# Shaping a nanobody against a transposase zinc-ribbon protein

A phenylalanine in a helix near the end of the chain is the landmark of this site on a transposase zinc-ribbon domain-containing protein from Flavobacteriales. Around it lie greasy helical side chains, a scattering of charges and several loops. Every structure and effect on binding described here comes from a prediction model, and none from the bench.

The target sequence, possibly one domain of the protein: MIKSDFKSIEEVLKAYPNEQACIEHLEQIRWNGDIKSPFDSSSKVYRCKNNRYRCKNTGKYFNVKTNTIFDNTKLGLQKWFVALYIVDSKQHISSLQLSRDIGITQKSAWLMLQRIRKCFGIESNLSS

The starting nanobody: QVQLQESGGGLVQAGGSLRLSCTYSGQRLLLPGMGWFRQAPGKERETVATIDWRSGSTQYADAVKGRFTISRDNAKDTVYLEMNSLKPEDTAVYYCASIYRISPRTPHYNWGQGTQVTVSS

Backbone model:
């Protein structure tokens, strides 16, 4: 899917032109209209301002990034989406090259790659 | 936005064959896999077969190895389940799912509506 839909970084940016578009995409794939608290999946959830939610049973706030590879990131989600495209498109990429490609520090690119690589592949989700 | 359309279910005699199809549409990023799952009456939903969209690597439940084959057509965003040598115990509702891995501990599934497969003796 990812490879078949995008042939360039420009196409990714056209499909996800701002932070809100990225958030909406993540909310669709994570919840598909049925928002669940990452703290208590049985809890009622209140919608708050700025794409935030509150878990009734725990009183804790969350958003679509909570407990994902995007959790607590200060980088815009567009940069993450471009990084995901690049990692999917290339066999190997260094943190230095990624940092140059998306305009972030090498340390940030290294952390980003570590998170992305831990989540690629479906074999780790299956029965032993 | 994310939509899965299953087809190909039906009634078949034991020893027969069916081909299930699942067409994926909607989202363009973060789709590392798809799979077929099944749920027989009174039982929990179980994994039948999965395919990694990037590598094409497949995994199968022991009960279906050698009889079922999962495959993909990336140009059509379609995943197939070829079911051969069907047995009455294969009777179930078969679900297609997209598998998103945006968390290291928990996969996220989007489910199709399901298609009934009934294998008569």
């Amino acid at each position: 899917m990812i490879k078949s839909d995008f042939k360039s970084i420009e196409e990714v940016l056209k499909a996800y032109p701002n932070e809100q578009a990225c958030i909406e995409h993540l909310e669709q794939i994570r919840w598909n209209g049925d928002i669940k608290s990452p703290f208590d999946s049985s809890s009622k959830v209140y919608r708050c301002k700025n794409n935030r939610y509150r878990c009734k049973n725990t009183g804790k706030y969350f958003n679509v990034k909570t407990n994902t590879i995007f959790d607590n990131t200060k980088l815009g989600l567009q940069k993450w989406f471009v990084a995901l495209y690049i990692v999917d498109s290339k066999q190997h990429i260094s943190s230095l090259q990624l940092s140059r490609d998306i305009g972030i520090t090498q340390k940030s690119a290294w952390l980003m790659l570590q998170r992305i690589r831990k989540c690629f592949g479906i074999e780790s989700n299956l029965s032993s | 936005q994310v939509q899965l359309q299953e087809s190909g279910g039906g009634l078949v005699q034991a020893g027969g064959s069916l081909r299930l199809s699942c067409t994926y549409s909607g989202q363009r990023l973060l789709l590392p896999g798809m799979g077929w799952f099944r749920q027989a009456p009174g039982k929990e939903r179980e994994t039948v077969a999965t395919i990694d969209w990037r590598s094409g690597s497949t995994q199968y439940a022991d009960a279906v190895k050698g009889r079922f084959t999962i495959s993909r057509d990336n140009a059509k965003d379609t995943v197939y389940l070829e079911m051969n040598s069907l047995k009455p115990e294969d009777t179930a509702v078969y679900y297609c799912a997209s598998i998103y891995r945006i968390s290291p501990r928990t996969p996220h599934y989007n489910w199709g509506q399901g298609t009934q497969v009934t294998v008569s003796s």

Residues are numbered sequentially along each chain, without an antibody numbering scheme. The nanobody begins with Leu29 and Leu30 of CDR1 against target Phe81 and Leu84, CDR2 near target Phe120, and CDR3 reaching target Ile29, Ile69 and Cys119. A script chooses the changes, always in the nanobody, and each variant is compared with the running best.

## Pro32Tyr

Pro32Tyr, in CDR1, ranks better than the start and becomes the running best. The proline has no lasting contact, whereas the tyrosine grazes target Phe120. The nanobody also repositions, and its Arg28 gains a salt bridge to target Asp5. With so light a ring contact, the benefit may owe as much to the new placement.

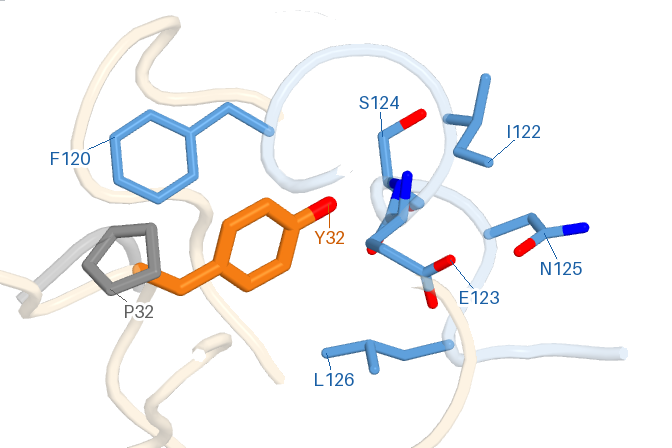
Pro32Tyr near target Phe120 and Ile122, with the old side chain gray, the new one orange and target residues blue. In every panel, a dashed line is a polar contact in that particular model; the discussion ignores those that don't recur across predictions.

## Asp52Arg, Trp53Arg and Tyr100Leu

Together, Asp52Arg, Trp53Arg and Tyr100Leu score above the running best and are carried forward. In CDR2, neither Asp52 nor Trp53 is holding the target by this stage. Arg52 now hydrogen-bonds to the backbone of target Phe120 and Gly121, while Arg53 bonds to the backbone of target Ile2 and pairs with Asp88. In CDR3, Leu100 keeps the tyrosine's contact with target Ile29. Long, positive side chains suit backbone carbonyls and carboxylates, though no single change can take the credit.

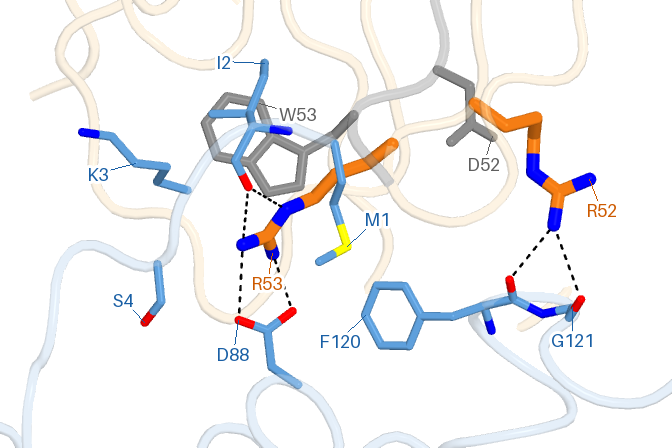
Trp53Arg and Asp52Arg with target Ile2, Asp88, Phe120 and Gly121.

## Ile102Leu

Ile102Leu, in CDR3, ranks about level, so the running best stays as it is. Both isomers lie against target Arg30 and Thr68 and make a main-chain hydrogen bond with Ile69. The leucine exchanges target Phe70 for Ile29, apparently an even trade of hydrophobic partners.

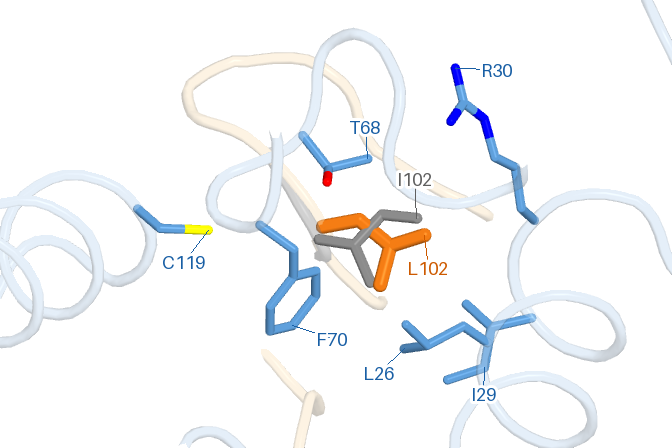
Ile102Leu among target Ile29, Arg30, Thr68 and Phe70.

## Leu29Glu, Tyr32Ile and Arg101Lys

The calculation strongly disfavors Leu29Glu, Tyr32Ile and Arg101Lys in combination. It cannot place this variant with any confidence, so only the old contacts are informative. Leu29 sits among target Phe6, Tyr16, Phe81, Leu84 and Tyr85, Tyr32 rests against target Phe120, and Arg101 bonds to the backbone of target Cys119. Putting a carboxylate into that aromatic cluster is a likely cost, but the three changes cannot be separated.

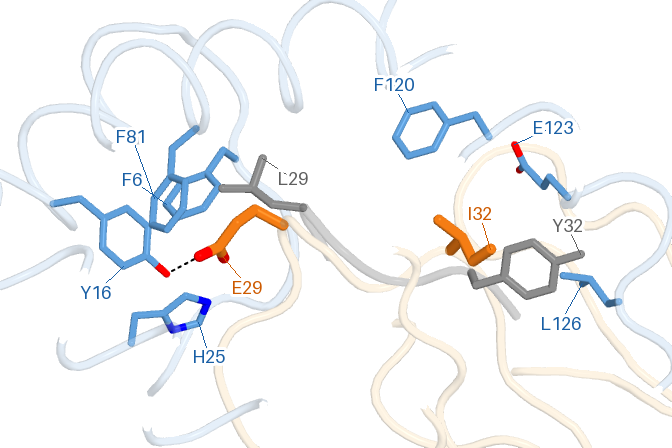
Leu29Glu and Tyr32Ile with target Phe6, Tyr16, Phe81 and Phe120.

## Leu29Phe, Leu30Tyr and Pro104Leu

With Leu29Phe, Leu30Tyr and Pro104Leu, the design scores far below the running best. Phe29 no longer reaches target Leu84 or Tyr85, and Tyr30 loses target Phe120. In CDR3, Pro104 lies against target Lys118 and Cys119, but the leucine moves over to Asn67, Thr68 and Ile69, and nanobody Arg101 loses its backbone bond. The rings may fit less neatly than the leucines, and removing the proline may loosen the loop.

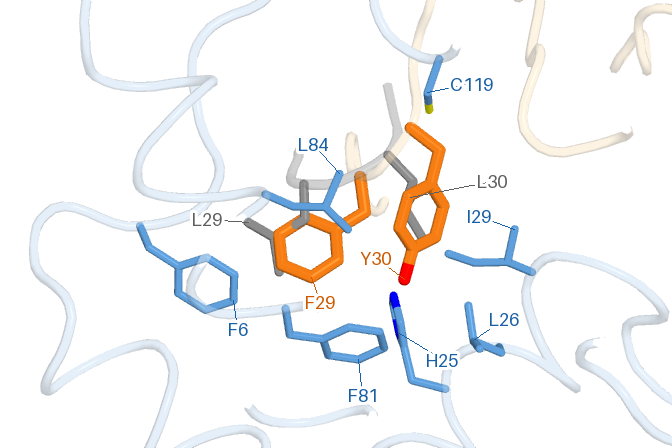
Leu29Phe and Leu30Tyr beside target Phe6, Ile29, Phe81 and Leu84.

## Ser103Arg

Ser103Arg alone leaves the nanobody far less likely to bind, by the model. This CDR3 serine skims target Asn67, Thr68, Ile69 and Cys119. The arginine instead brings its positive charge near target Arg30. Repulsion may contribute, as may the bulk of a long side chain where a small one had fitted.

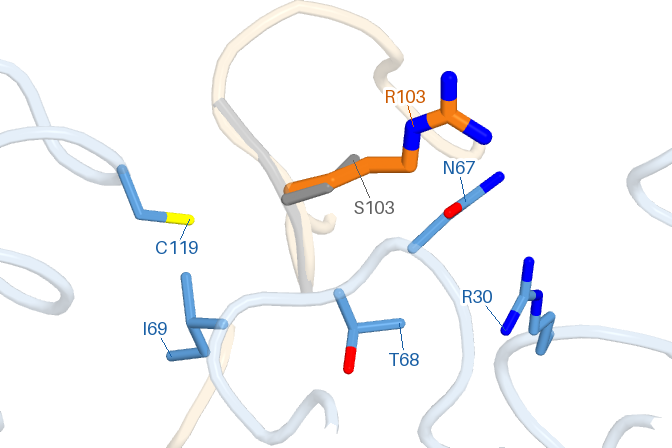
Ser103Arg near target Arg30, Asn67, Thr68 and Ile69.

## Arg28Thr, Arg53Lys and Ile102Leu

Arg28Thr, Arg53Lys and Ile102Leu are jointly favored by the calculation, and this variant becomes the running best. Thr28 gives up the arginine's hold on target Ile2, Lys3 and Ser4 and only brushes Phe6 and His25. Lys53 trades a backbone bond for side-chain contact with target Ile2 and bridges to Asp5 as well as Asp88. Leu102 makes the same exchange as before.

Elsewhere, nanobody Gln27 gains a hydrogen bond to target Glu11, Leu29 reaches target Val12, and framework Asn74 pairs main chains with target Lys3. Since Ile102Leu was neutral alone, the gain probably involves the other two changes.

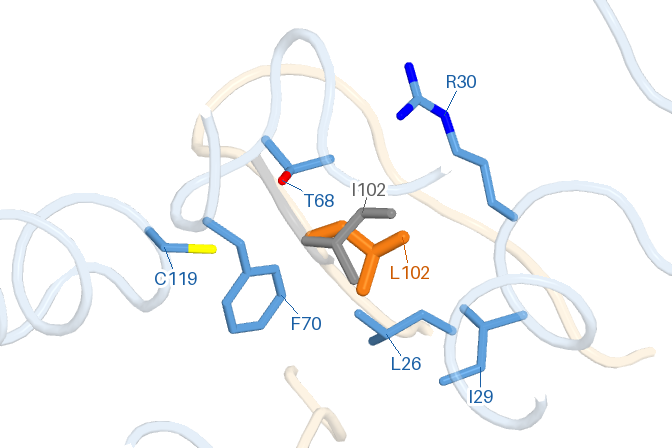
Ile102Leu with target Leu26, Ile29, Arg30 and Thr68.

## Leu31Thr

Leu31Thr, in CDR1, ranks far worse. The leucine makes only glancing contact with target Ile2 and Phe120, and the threonine makes none that persists. Yet the nanobody shifts, breaking the links from its Gln27, Arg52 and Lys53 to target Glu11, Phe120 and Asp5, respectively. The direct contacts hardly explain so large a fall, and Leu31 may instead support the loop's shape.

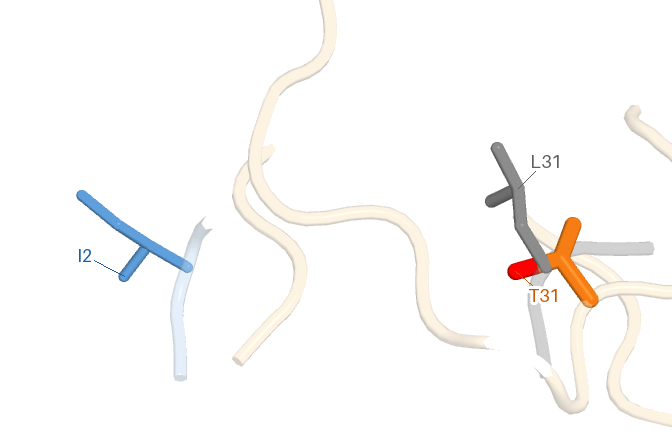
Leu31Thr beside target Ile2.

## Leu30Tyr, Ser103Asp and Pro104Met

Combining Leu30Tyr, Ser103Asp and Pro104Met gives a variant that scores below the running best. Tyr30 extends the leucine's patch from target Ile29 and Leu84 to His25, Leu26, Phe70 and Phe81. Asp103 leans on target Thr68, and Met104 keeps the proline's partners. However, nanobody Leu100 and Leu102 both leave target Ile29, and Leu102 also leaves target Arg30. The broader CDR1 contact seems not to repay the disturbance in CDR3.

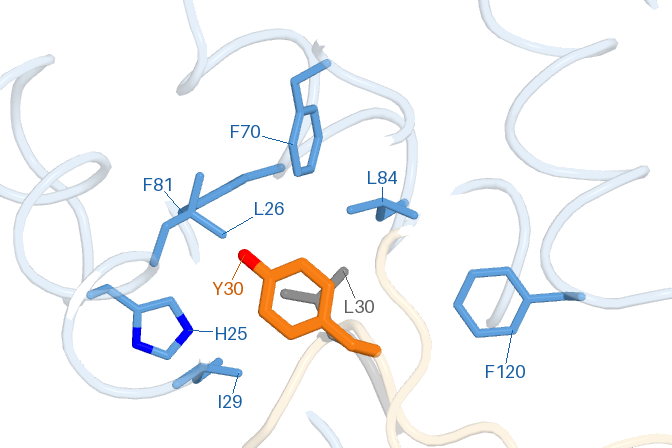
Leu30Tyr among target His25, Leu26, Ile29, Phe70, Phe81 and Leu84.

## Leu29Glu, Tyr32Phe and Leu100Arg

By the model, Leu29Glu, Tyr32Phe and Leu100Arg make binding much less likely. Phe32 still meets target Phe120, and Arg100 still meets target Ile29. Glu29, though, retains only target Phe6 from the leucine's whole hydrophobic pocket, and nanobody Gln27 loses target Glu11. The glutamate is again the chief suspect, though it is never tested alone.

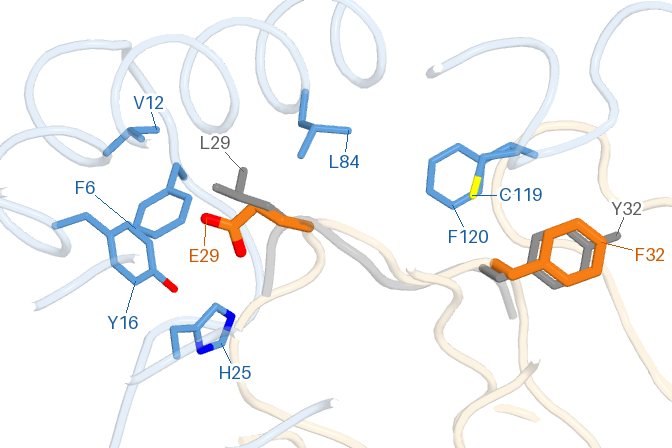
Leu29Glu and Tyr32Phe with target Phe6, Val12, Tyr16, Leu84 and Phe120.

## Lys53Gln, Leu102Asp and Ser103Arg

Lys53Gln, Leu102Asp and Ser103Arg together rank far worse, and the nanobody settles differently. Neutral Gln53 forms neither of the lysine's salt bridges and just grazes target Asp5. Asp102 keeps the main-chain bond to target Ile69 but sheds the leucine's side-chain contacts. Arg103, already costly alone, lightly touches target Ile69 and Cys119. Each change could plausibly contribute.

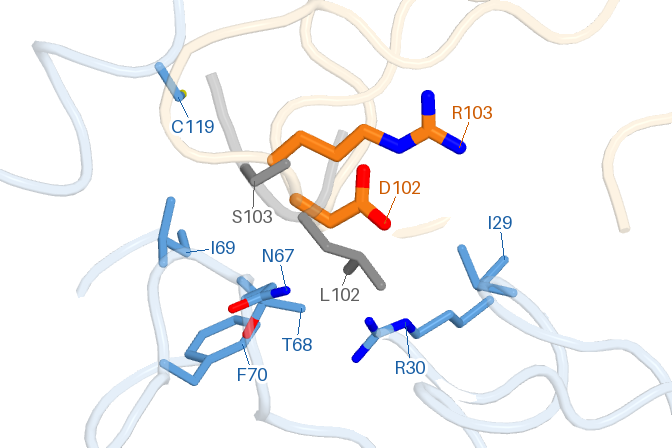
Leu102Asp and Ser103Arg near target Ile29, Arg30, Thr68 and Ile69.

## Thr28Lys, Leu31Ile and Arg101His

The set of Thr28Lys, Leu31Ile and Arg101His is heavily disfavored by the calculation. Lys28 engages far more than the threonine, lying along target Ile2, Lys3 and Asp5, with a salt bridge to the last. His101 preserves the arginine's contacts with target Cys119. But Ile31 loses the leucine's light contacts, nanobody Leu29 slips off target Phe6 and Val12, and Gln27 loses target Glu11. The new polar contacts apparently cannot offset a displaced CDR1.

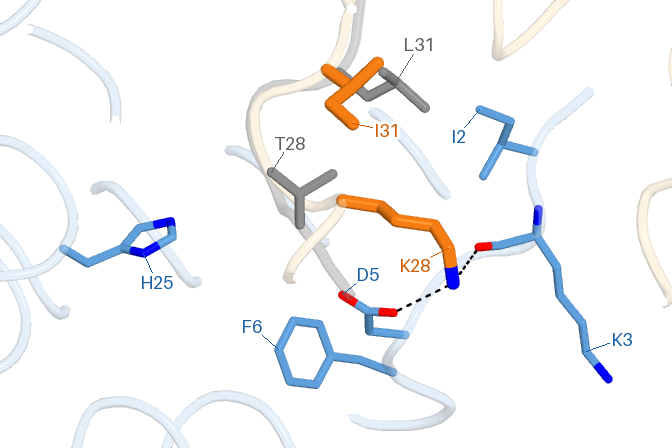
Thr28Lys and Leu31Ile with target Ile2, Lys3, Asp5 and Phe6.

## Gly26Asn, Leu31Lys and Leu100Met

A variant carrying Gly26Asn, Leu31Lys and Leu100Met scores far below the running best. In CDR1, Asn26 meets target Ile2 where the glycine skimmed Ser4, while Lys31 finds no stable partner. Met100 stays on target Ile29. The nanobody moves, and its Tyr24 and Gln27 lose target Ile2 and Glu11. This fits a structural role for Leu31, although losing the flexible glycine may matter too.

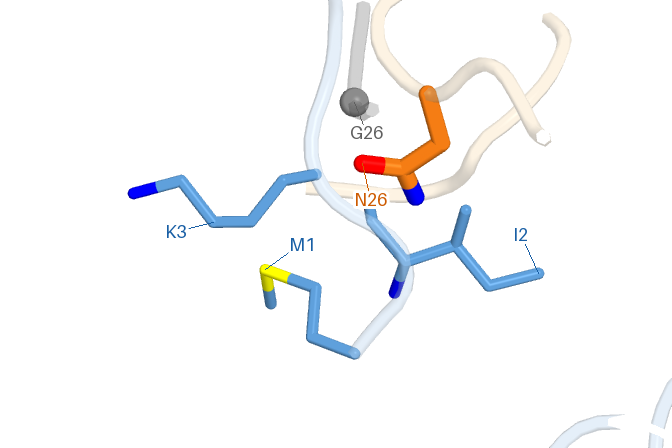
Gly26Asn beside target Met1, Ile2 and Lys3.

## Gln27Met, Arg52His and Arg101Trp

Gln27Met, Arg52His and Arg101Trp yield a design far less likely to bind, by the model. Met27 lies against target Asp5 and Phe6 but cannot replace the glutamine's hydrogen bond to Glu11. The shorter His52 loses the backbone bonds to target Phe120 and Gly121. Trp101 keeps target Cys119 and adds Asn125, but the nanobody shifts and its Tyr32 leaves target Phe120. The lost polar anchors are a reasonable explanation.

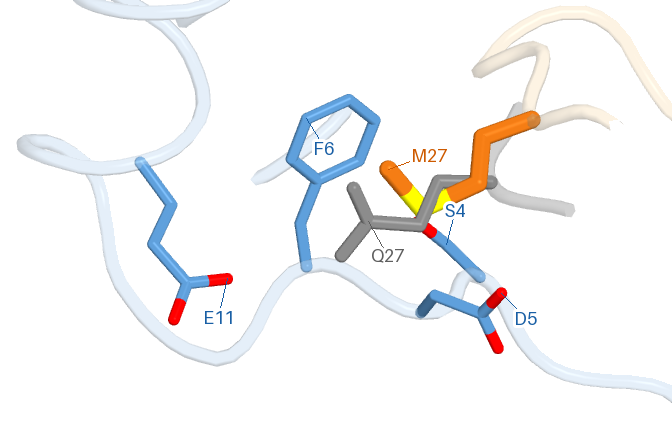
Gln27Met with target Ser4, Asp5, Phe6 and Glu11.

## Lys53Leu

On its own, Lys53Leu ranks far worse. The lysine lays its carbon chain against target Ile2 and offers its charge to Asp5 and Asp88, while the leucine holds none of them. The nanobody shifts, and neighboring Arg52 and Arg54 lose target Gly121 and Ile122. This is the clearest evidence that position 53 needs reach and positive charge.

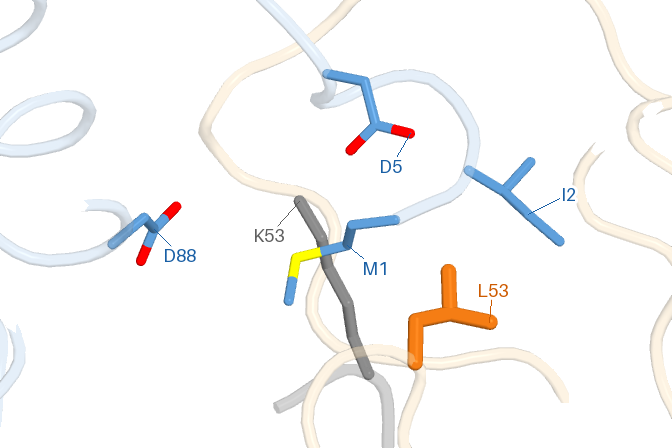
Lys53Leu among target Ile2, Asp5 and Asp88.

## Gln27Ile, Lys53Asn and Ser103Glu

The calculation strongly disfavors the combination of Gln27Ile, Lys53Asn and Ser103Glu. In a shifted complex, Ile27 leaves target Phe6 and Glu11 for Ile2 and Ser4. Asn53 only brushes target Ile2 and Asp88, and nanobody Arg52 loses its backbone bonds. Glu103 does gain a salt bridge to target Arg30, so a complementary charge there is not enough to rescue this variant.

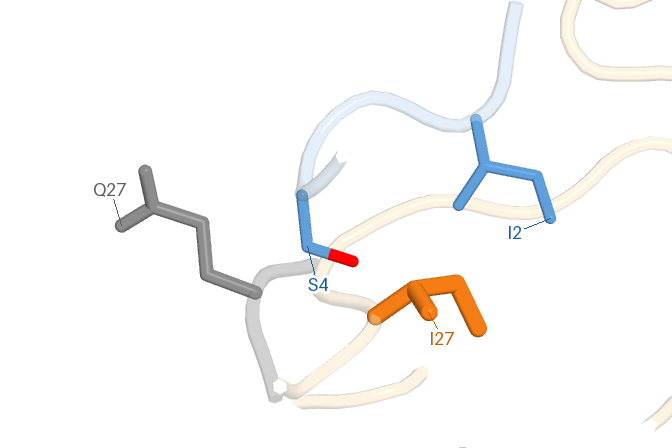
Gln27Ile near target Ile2 and Ser4, with the old nanobody laid onto the new pose.

## What this target wants

The best design overall carries Arg28Thr, Pro32Tyr, Asp52Arg, Trp53Lys, Tyr100Leu and Ile102Leu. It ranks far better than the start, and its interface is predicted with confidence.

Its sequence: QVQLQESGGGLVQAGGSLRLSCTYSGQTLLLYGMGWFRQAPGKERETVATIRKRSGSTQYADAVKGRFTISRDNAKDTVYLEMNSLKPEDTAVYYCASILRLSPRTPHYNWGQGTQVTVSS

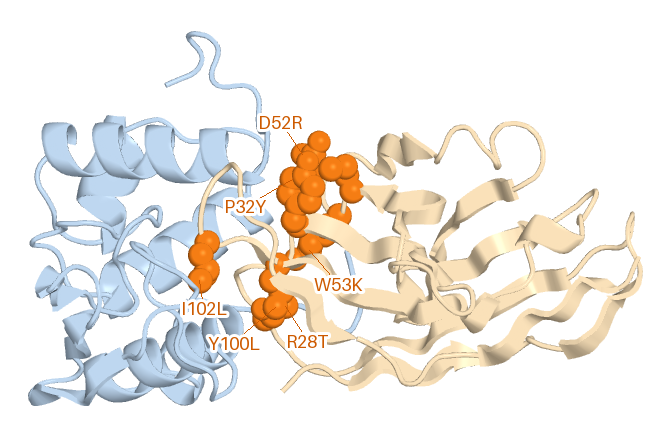
The whole final complex, with the target pale blue, the nanobody pale orange and side chains that differ from the start as orange spheres.

In CDR1, the predictions favor leucine at 29, seated among target Phe6, Val12, Tyr16, Phe81, Leu84 and Tyr85, and leucine at 30 against target Ile29 and Leu84. They also favor Gln27 facing target Glu11, Tyr32 against target Phe120, and Leu31 despite its slight contacts.

In CDR2, they favor long, positive side chains: Arg52 for the backbone of target Phe120 and Gly121, and Lys53 between target Asp5 and Asp88. Arg54, never varied, bonds to the target backbone around Asp88, while framework Tyr24, Asn74 and Asp77 hold the target's amino terminus.

In CDR3, the favored arrangement has Leu100 on target Ile29, leucine or isoleucine at 102 with its main chain bonded to target Ile69, a small serine at 103, and Arg101 and Pro104 against target Cys119.

The firmest predicted warnings come from single changes: avoid threonine at 31, leucine at 53 and arginine at 103. Combined changes also argue, less decisively, against glutamate at 29, aromatic rings at 29 or 30, other neutral residues at 53 and acids at 102 or 103. Added contacts seldom help in these models when the existing anchors slip.